The starting design is a nanobody (VHH) against an endolysin, a phage enzyme that breaks down bacterial cell walls. How it sits on this target is unresolved, as it has no reliable predicted pose. All structures and binding effects described here are computed, and none is measured.

Target sequence: MGNRAKLSAAMLALMAAGASAPTLMDQFLDEKEGNSLTAYRDGSQGIWTICRGATRIDGKPVTQGMKLTKAKCDQVNAIERDKALAWVDRNIHVPLTPPQKVGIASFCPYNIGPGKCFPSTFYQRINAGDRKGACEAIRWWIKDGGKDCRVRSNNCYGQVTRRDQESALTCWGIDQ

Starting design: EVQLVESGGGLVQAGGSLRLSCVASGITISENIMAWYRQPPGNERDWVATIYEDVTVYADSVKGRFTVSRDNAKNTLYLQMNSLEPEDTATYYCWDFDNDIWGQGTLVTVSS

Structure prediction before any mutation:
Amino acid sequence: MGNRAKLSAAMLALMAAGASAPTLMDQFLDEKEGNSLTAYRDGSQGIWTICRGATRIDGKPVTQGMKLTKAKCDQVNAIERDKALAWVDRNIHVPLTPPQKVGIASFCPYNIGPGKCFPSTFYQRINAGDRKGACEAIRWWIKDGGKDCRVRSNNCYGQVTRRDQESALTCWGIDQ
Amino acid sequence: EVQLVESGGGLVQAGGSLRLSCVASGITISENIMAWYRQPPGNERDWVATIYEDVTVYADSVKGRFTVSRDNAKNTLYLQMNSLEPEDTATYYCWDFDNDIWGQGTLVTVSS
């Protein structure tokens, strides 16, 4: 029923603990993107990928058989995490708590990208102070190649789930 | 009415152990996000540990030394504190995140 039911026990425990935005972002992105210390192919003809979806390490392409330490993947993942959080700090002009910052950072700069975010109804609403309307607008982003992800046979329902979770984070602690 | 009552505090020498208890009424502990906080003398409350379902998380300062657990039949939250140090001296509080209710606290003093 409530926003609580949409988030994992791990996210909720960290949020109750007052965890920082970077800590919450790492937990959430690991849940949505995965995090592998060994290179894998993303799809049958995909590029070699490692950590939280990196295709280049220290300027060089990821190759078959590459393995990294947890510490190295944490460093690589932190760069992209911090870019997304910094985008939110620069572009969202209303006060945000750590959960709210993570919901926006995951949705806008990290997932749909700045180019789609800037002209969106979400962006207009959040910066106008319409927090409830902004959170609802996040949930509209449920299409993949023109297909409605709410239709199970379209094989992309995970996008509906992700938008619900990002919406719940973005409005966390706001009266319904 | 929701109430949380902590107990088990006392004086202990450095290197020692204590187990704190938090008995709850008016809620079912297993359904809520529950936490331990501590307030060192003259300082603000610091987060110690949180438990929800089968997930536990700890502050870096207590990892490996403290363990949070619960006994659902007794509706009781525990904090097992091992390898205590003088900086662990504080009043320890149980907190119900869902209801925003605190217990009265139990004092732990660690002597060197």

Residues are numbered sequentially along each chain, not by an antibody scheme, and belong to the binder unless marked as the target's. Each mutant is made from and compared with the template, the best design so far.

## Mutant 1

T50M+Y52W+F97L has a negative predicted effect. It enlarges two CDR2 side chains and removes an aromatic ring from CDR3. Neither design settles into a dependable pose, so contacts cannot explain the result. The starting design remains the template.

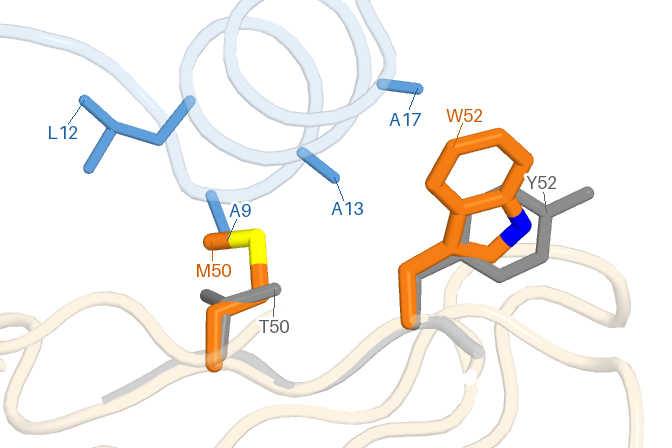
Y52W and T50M near target A9, L12, A13 and A17, with the old binder laid onto the new pose, old side chains gray, new ones orange and target residues blue. Here and below, any dashes link polar atoms that lie close in one sampled model; some don't hold up in repeat predictions, and the text doesn't count them.

## Mutant 2

For F97Y, the predicted effect is positive. A defined pose appears, with Y97 in CDR3 resting against target M1 and A16. The only addition is a hydroxyl, which suggests that this site suits a ring with a polar tip. This mutant becomes the template.

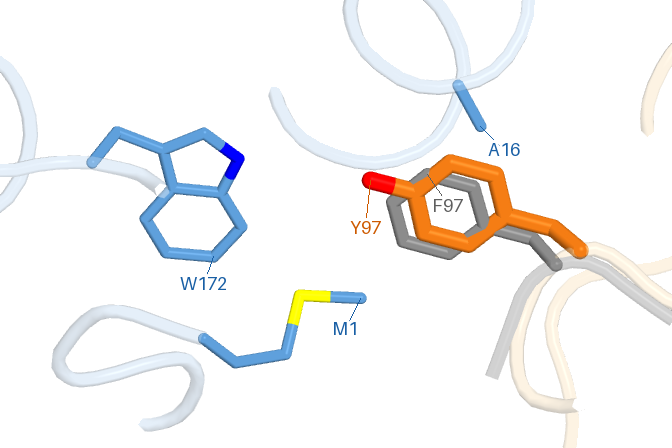
F97Y with target M1, A16 and W172.

## Mutant 3

I33V+V57I+D100N gives a strongly positive predicted effect. In CDR1, I33 touches target R4, L12 and A16, while the smaller V33 keeps only target L12. In CDR2, I57 covers target A13 and L14 as valine does. Neither D100 nor N100 holds a steady contact.

Elsewhere, framework Y37 gains a hydrogen bond to the backbone of target A16, W95 meets that same alanine, and Y97 reaches target M15. Trimming position 33 may let the target helix seat closer, though the edits are not tested separately. All three enter the template.

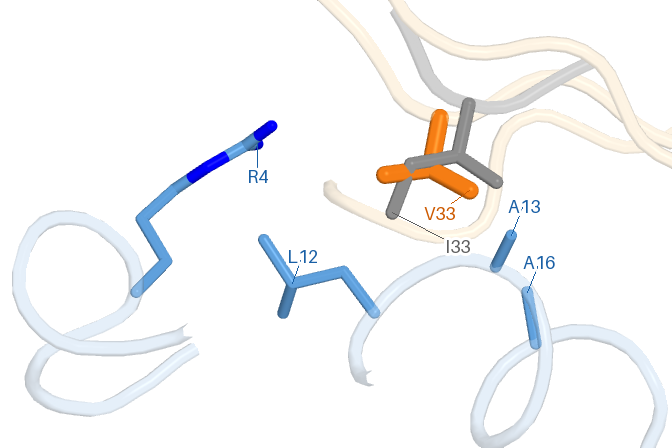
I33V with target R4, L12, A13 and A16.

## Mutant 4

The predicted effect of V33P+I57L+D98N is strongly negative, and the pose becomes uncertain. In the template, V33 and I57 lie against the target helix and D98 in CDR3 forms a salt bridge with target R4. Asparagine lacks that charge, proline constrains the backbone and leucine branches differently, so any of them could contribute.

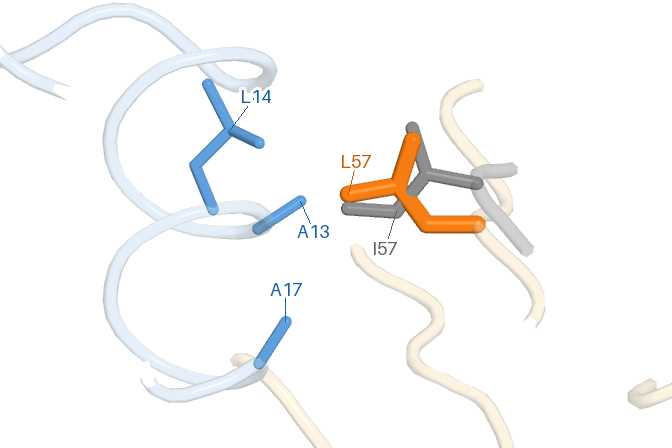
I57L with target A13, L14 and A17.

## Mutant 5

Y52H+W95D+D98H has a large negative predicted effect, leaving no reliable pose. The template's Y52 hydrogen-bonds to target R4 and leans on target A9 and L12, while W95 touches target A16. Plausible costs include placing a charge beside that alanine and removing the acidic partner of target R4.

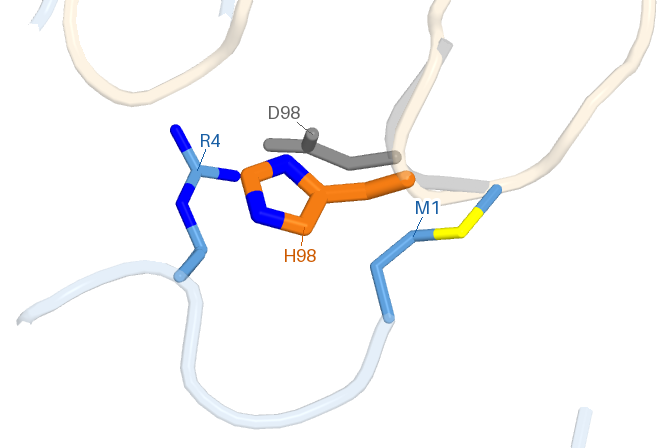
D98H near target M1 and R4, with the mutant laid onto the template's pose.

## Mutant 6

With E31D+T50V+Y97S, the predicted effect is strongly negative, and the binder can no longer be placed with confidence. In the template, E31 only grazes target R4 and T50 meets target A13. Y97 lies against target M15, A16 and W172 and hydrogen-bonds to that tryptophan. Serine is probably too short to do the same, although the other edits may share the cost.

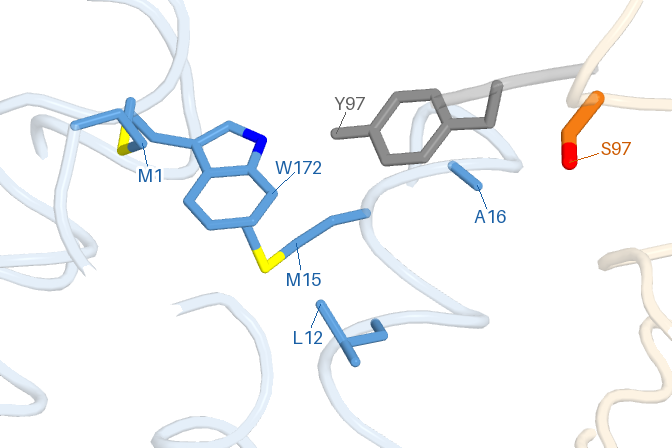
Y97S with target M1, L12, M15, A16 and W172.

## Mutant 7

T50A+Y52S+T56I yields a positive predicted effect. A50 keeps the contact with target A13. S52 gives up tyrosine's contacts with target R4 and L12, instead hydrogen-bonding to the backbone of target A9 and nestling against target A9 and A13. Position 56 makes no lasting contact either way. Small side chains may fit better against this alanine-rich face of the helix. The template takes all three edits.

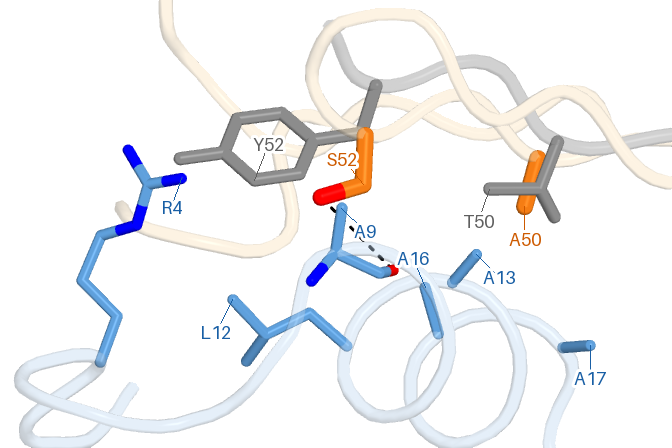
Y52S and T50A with target R4, A9, L12, A13, A16 and A17.

## Mutant 8

For A50P+S52A+D98Q, the predicted effect is negative. P50 extends its contact from target A13 to target A16 and A17, but A52 loses the hydrogen bond to target A9. Q98 merely brushes target R4 and Q176, with no salt bridge, and the E31 backbone loses its hydrogen bond to target R4. The added packing apparently cannot repay these polar losses.

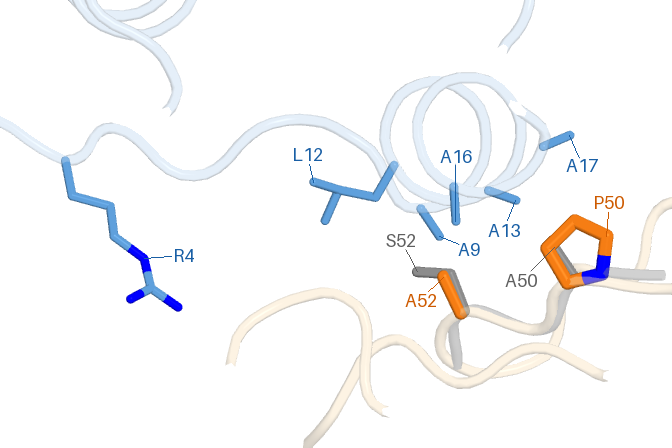
S52A and A50P with target A9, A13, A16 and A17.

## Mutant 9

E31I+D98E+N100R produces a strongly negative predicted effect. I31 loses the backbone hydrogen bond to target R4, while E98 preserves the salt bridge. R100 trades asparagine's contact with target M1 for packing and a backbone hydrogen bond at target G173. These exchanges do not clearly explain so large a drop.

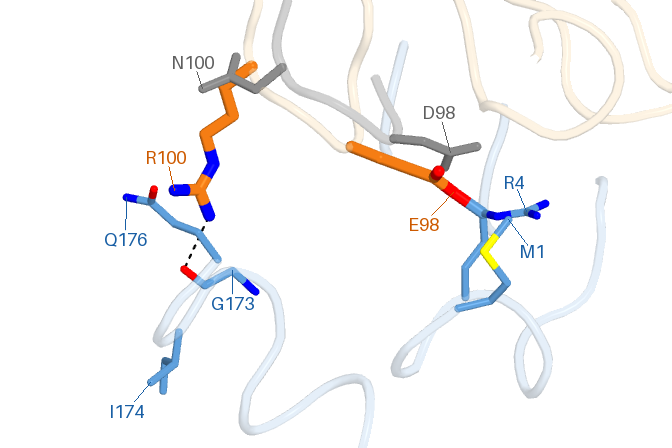
D98E and N100R with target M1, R4 and G173.

## Mutant 10

The predicted effect of V33M+V55T+N99P is strongly negative, with no trustworthy pose. In the template, V33 meets target L12, V55 meets target A9 and N99 skims target M1. Methionine may crowd the helix, threonine makes a nonpolar contact more polar, and proline may distort CDR3.

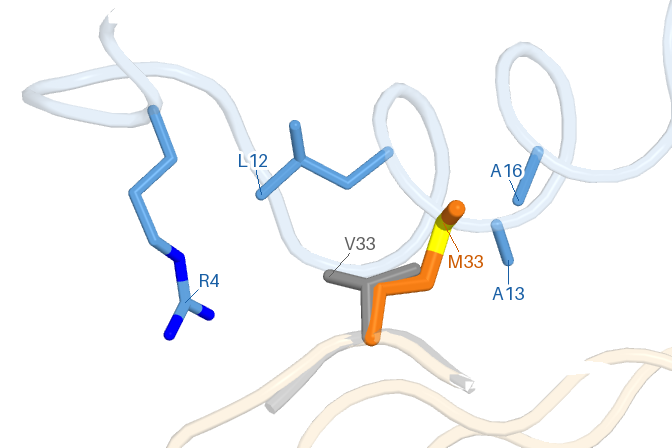
V33M near target R4, L12, A13 and A16, with the mutant laid onto the template's pose.

## Mutant 11

W95F has a large negative predicted effect, and the pose is no longer defined. W95 makes only glancing contact with target A16 in this template, so direct contacts do not account for the result. The larger ring may support CDR3 or neighbouring interface side chains.

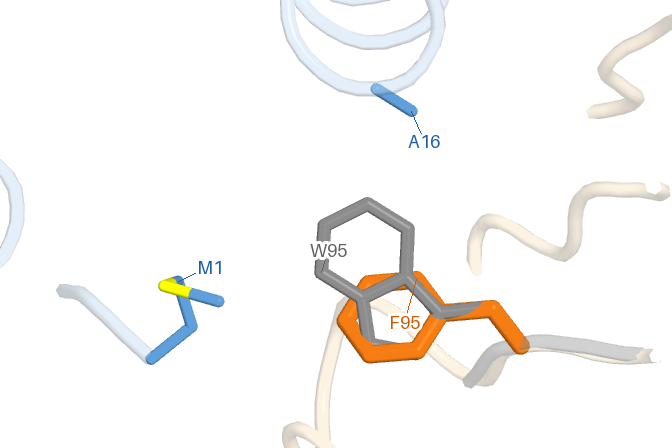
W95F near target M1 and A16, with the mutant laid onto the template's pose.

## Mutant 12

With S52G+D98N+N100D, the predicted effect is strongly negative and the placement becomes unreliable. The edits remove the hydroxyl that bonds to target A9, neutralize the partner of target R4 and put a charge where N100 touches target M1. Their separate costs are unknown.

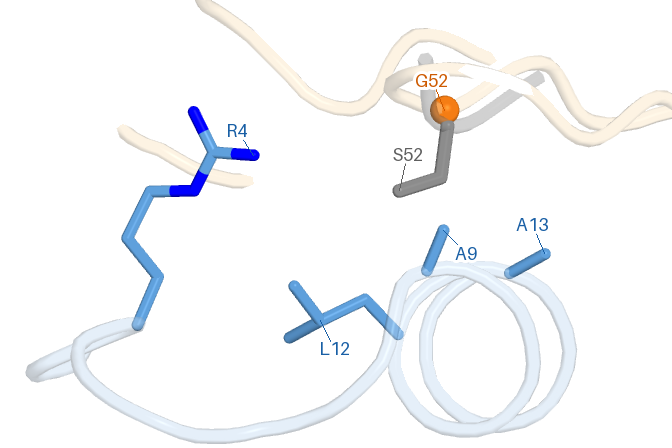
S52G near target R4, A9, L12 and A13, with the mutant laid onto the template's pose.

## Mutant 13

V33I+I57V+N100D gives a strongly negative predicted effect and no dependable pose. It reverses mutant 3, at positions that now touch target L12, A13, L14 and M1. The set of V33, I57 and N100 therefore still appears to matter after the changes to CDR2.

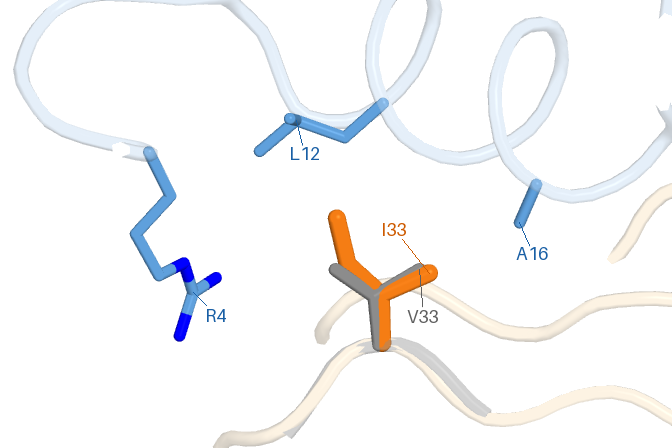
V33I near target R4, L12 and A16, with the mutant laid onto the template's pose.

## Mutant 14

For N32D+S52G+Y97F, the predicted effect is large and negative. Position 32 grazes target R4 before and after. G52 loses serine's hydrogen bond and packing, and E53 leaves target A9, though V55 picks up target A10. F97 keeps the ring's contacts and adds target L12, but loses the hydrogen bond to target W172. The missing hydroxyls are a likely cause, consistent with mutant 2 at position 97.

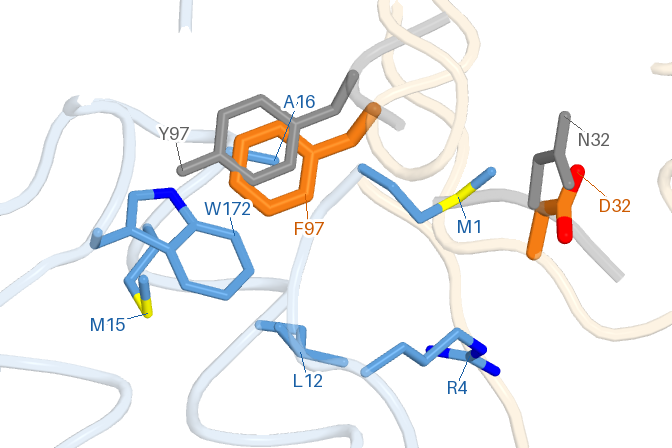
Y97F and N32D with target R4, L12, M15, A16 and W172.

## Mutant 15

T28I+N32Y+N100D has a strongly negative predicted effect. Position 28 has no stable contact in either form, Y32 loses a faint touch on target R4, and D100 lets go of target M1. Every mutant carrying N100D fares much worse, hinting that a negative charge is unwelcome here, but that edit never appears alone.

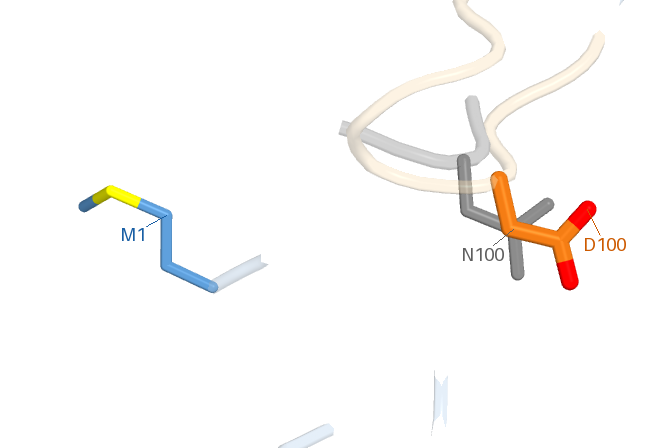
N100D with target M1.

## Final design

The best design is mutant 7, which carries I33V+T50A+Y52S+T56I+V57I+F97Y+D100N. It has a confident modelled interface and is predicted to be far better than the start.

Final sequence: EVQLVESGGGLVQAGGSLRLSCVASGITISENVMAWYRQPPGNERDWVAAISEDVIIYADSVKGRFTVSRDNAKNTLYLQMNSLEPEDTATYYCWDYDNNIWGQGTLVTVSS

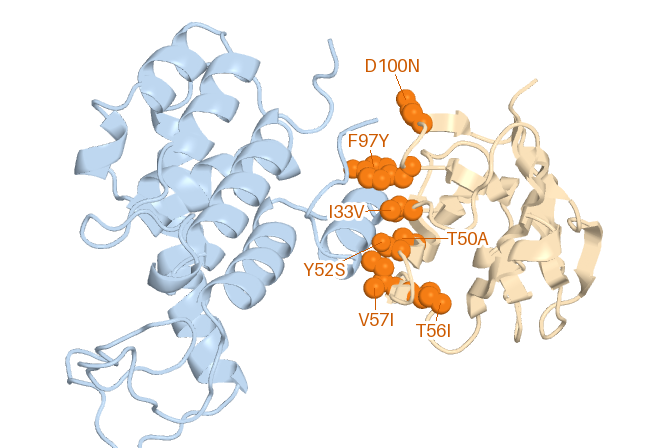
The whole final complex, with the target pale blue, the binder pale orange and side chains that differ from the start as orange spheres.

## What this target wants

The predictions favor compact side chains along the target helix from A9 to A17: V33 on target L12, A50 on target A13, V55 on target A9, and I57 across target A13 and L14. Framework W47 covers target A17, while the hydroxyls of S52 and Y37 bond to the helix backbone. Most of these preferences rest on grouped edits, and Y37 and W47 are never varied.

In CDR3, they favor tyrosine at 97, for packing and a hydrogen bond to target W172, and tryptophan at 95. Single edits support both over phenylalanine. They also favor an acidic residue at 98 to pair with target R4, which the E31 backbone helps hold, and neutral asparagine at 100 beside target M1.

The predictions argue against more bulk at 33, stripping the hydroxyl from 52 or 97, neutralizing 98, charging 100 and the prolines tried in the CDRs. Extra nonpolar contact does not appear to make up for lost hydrogen bonds or the lost salt bridge.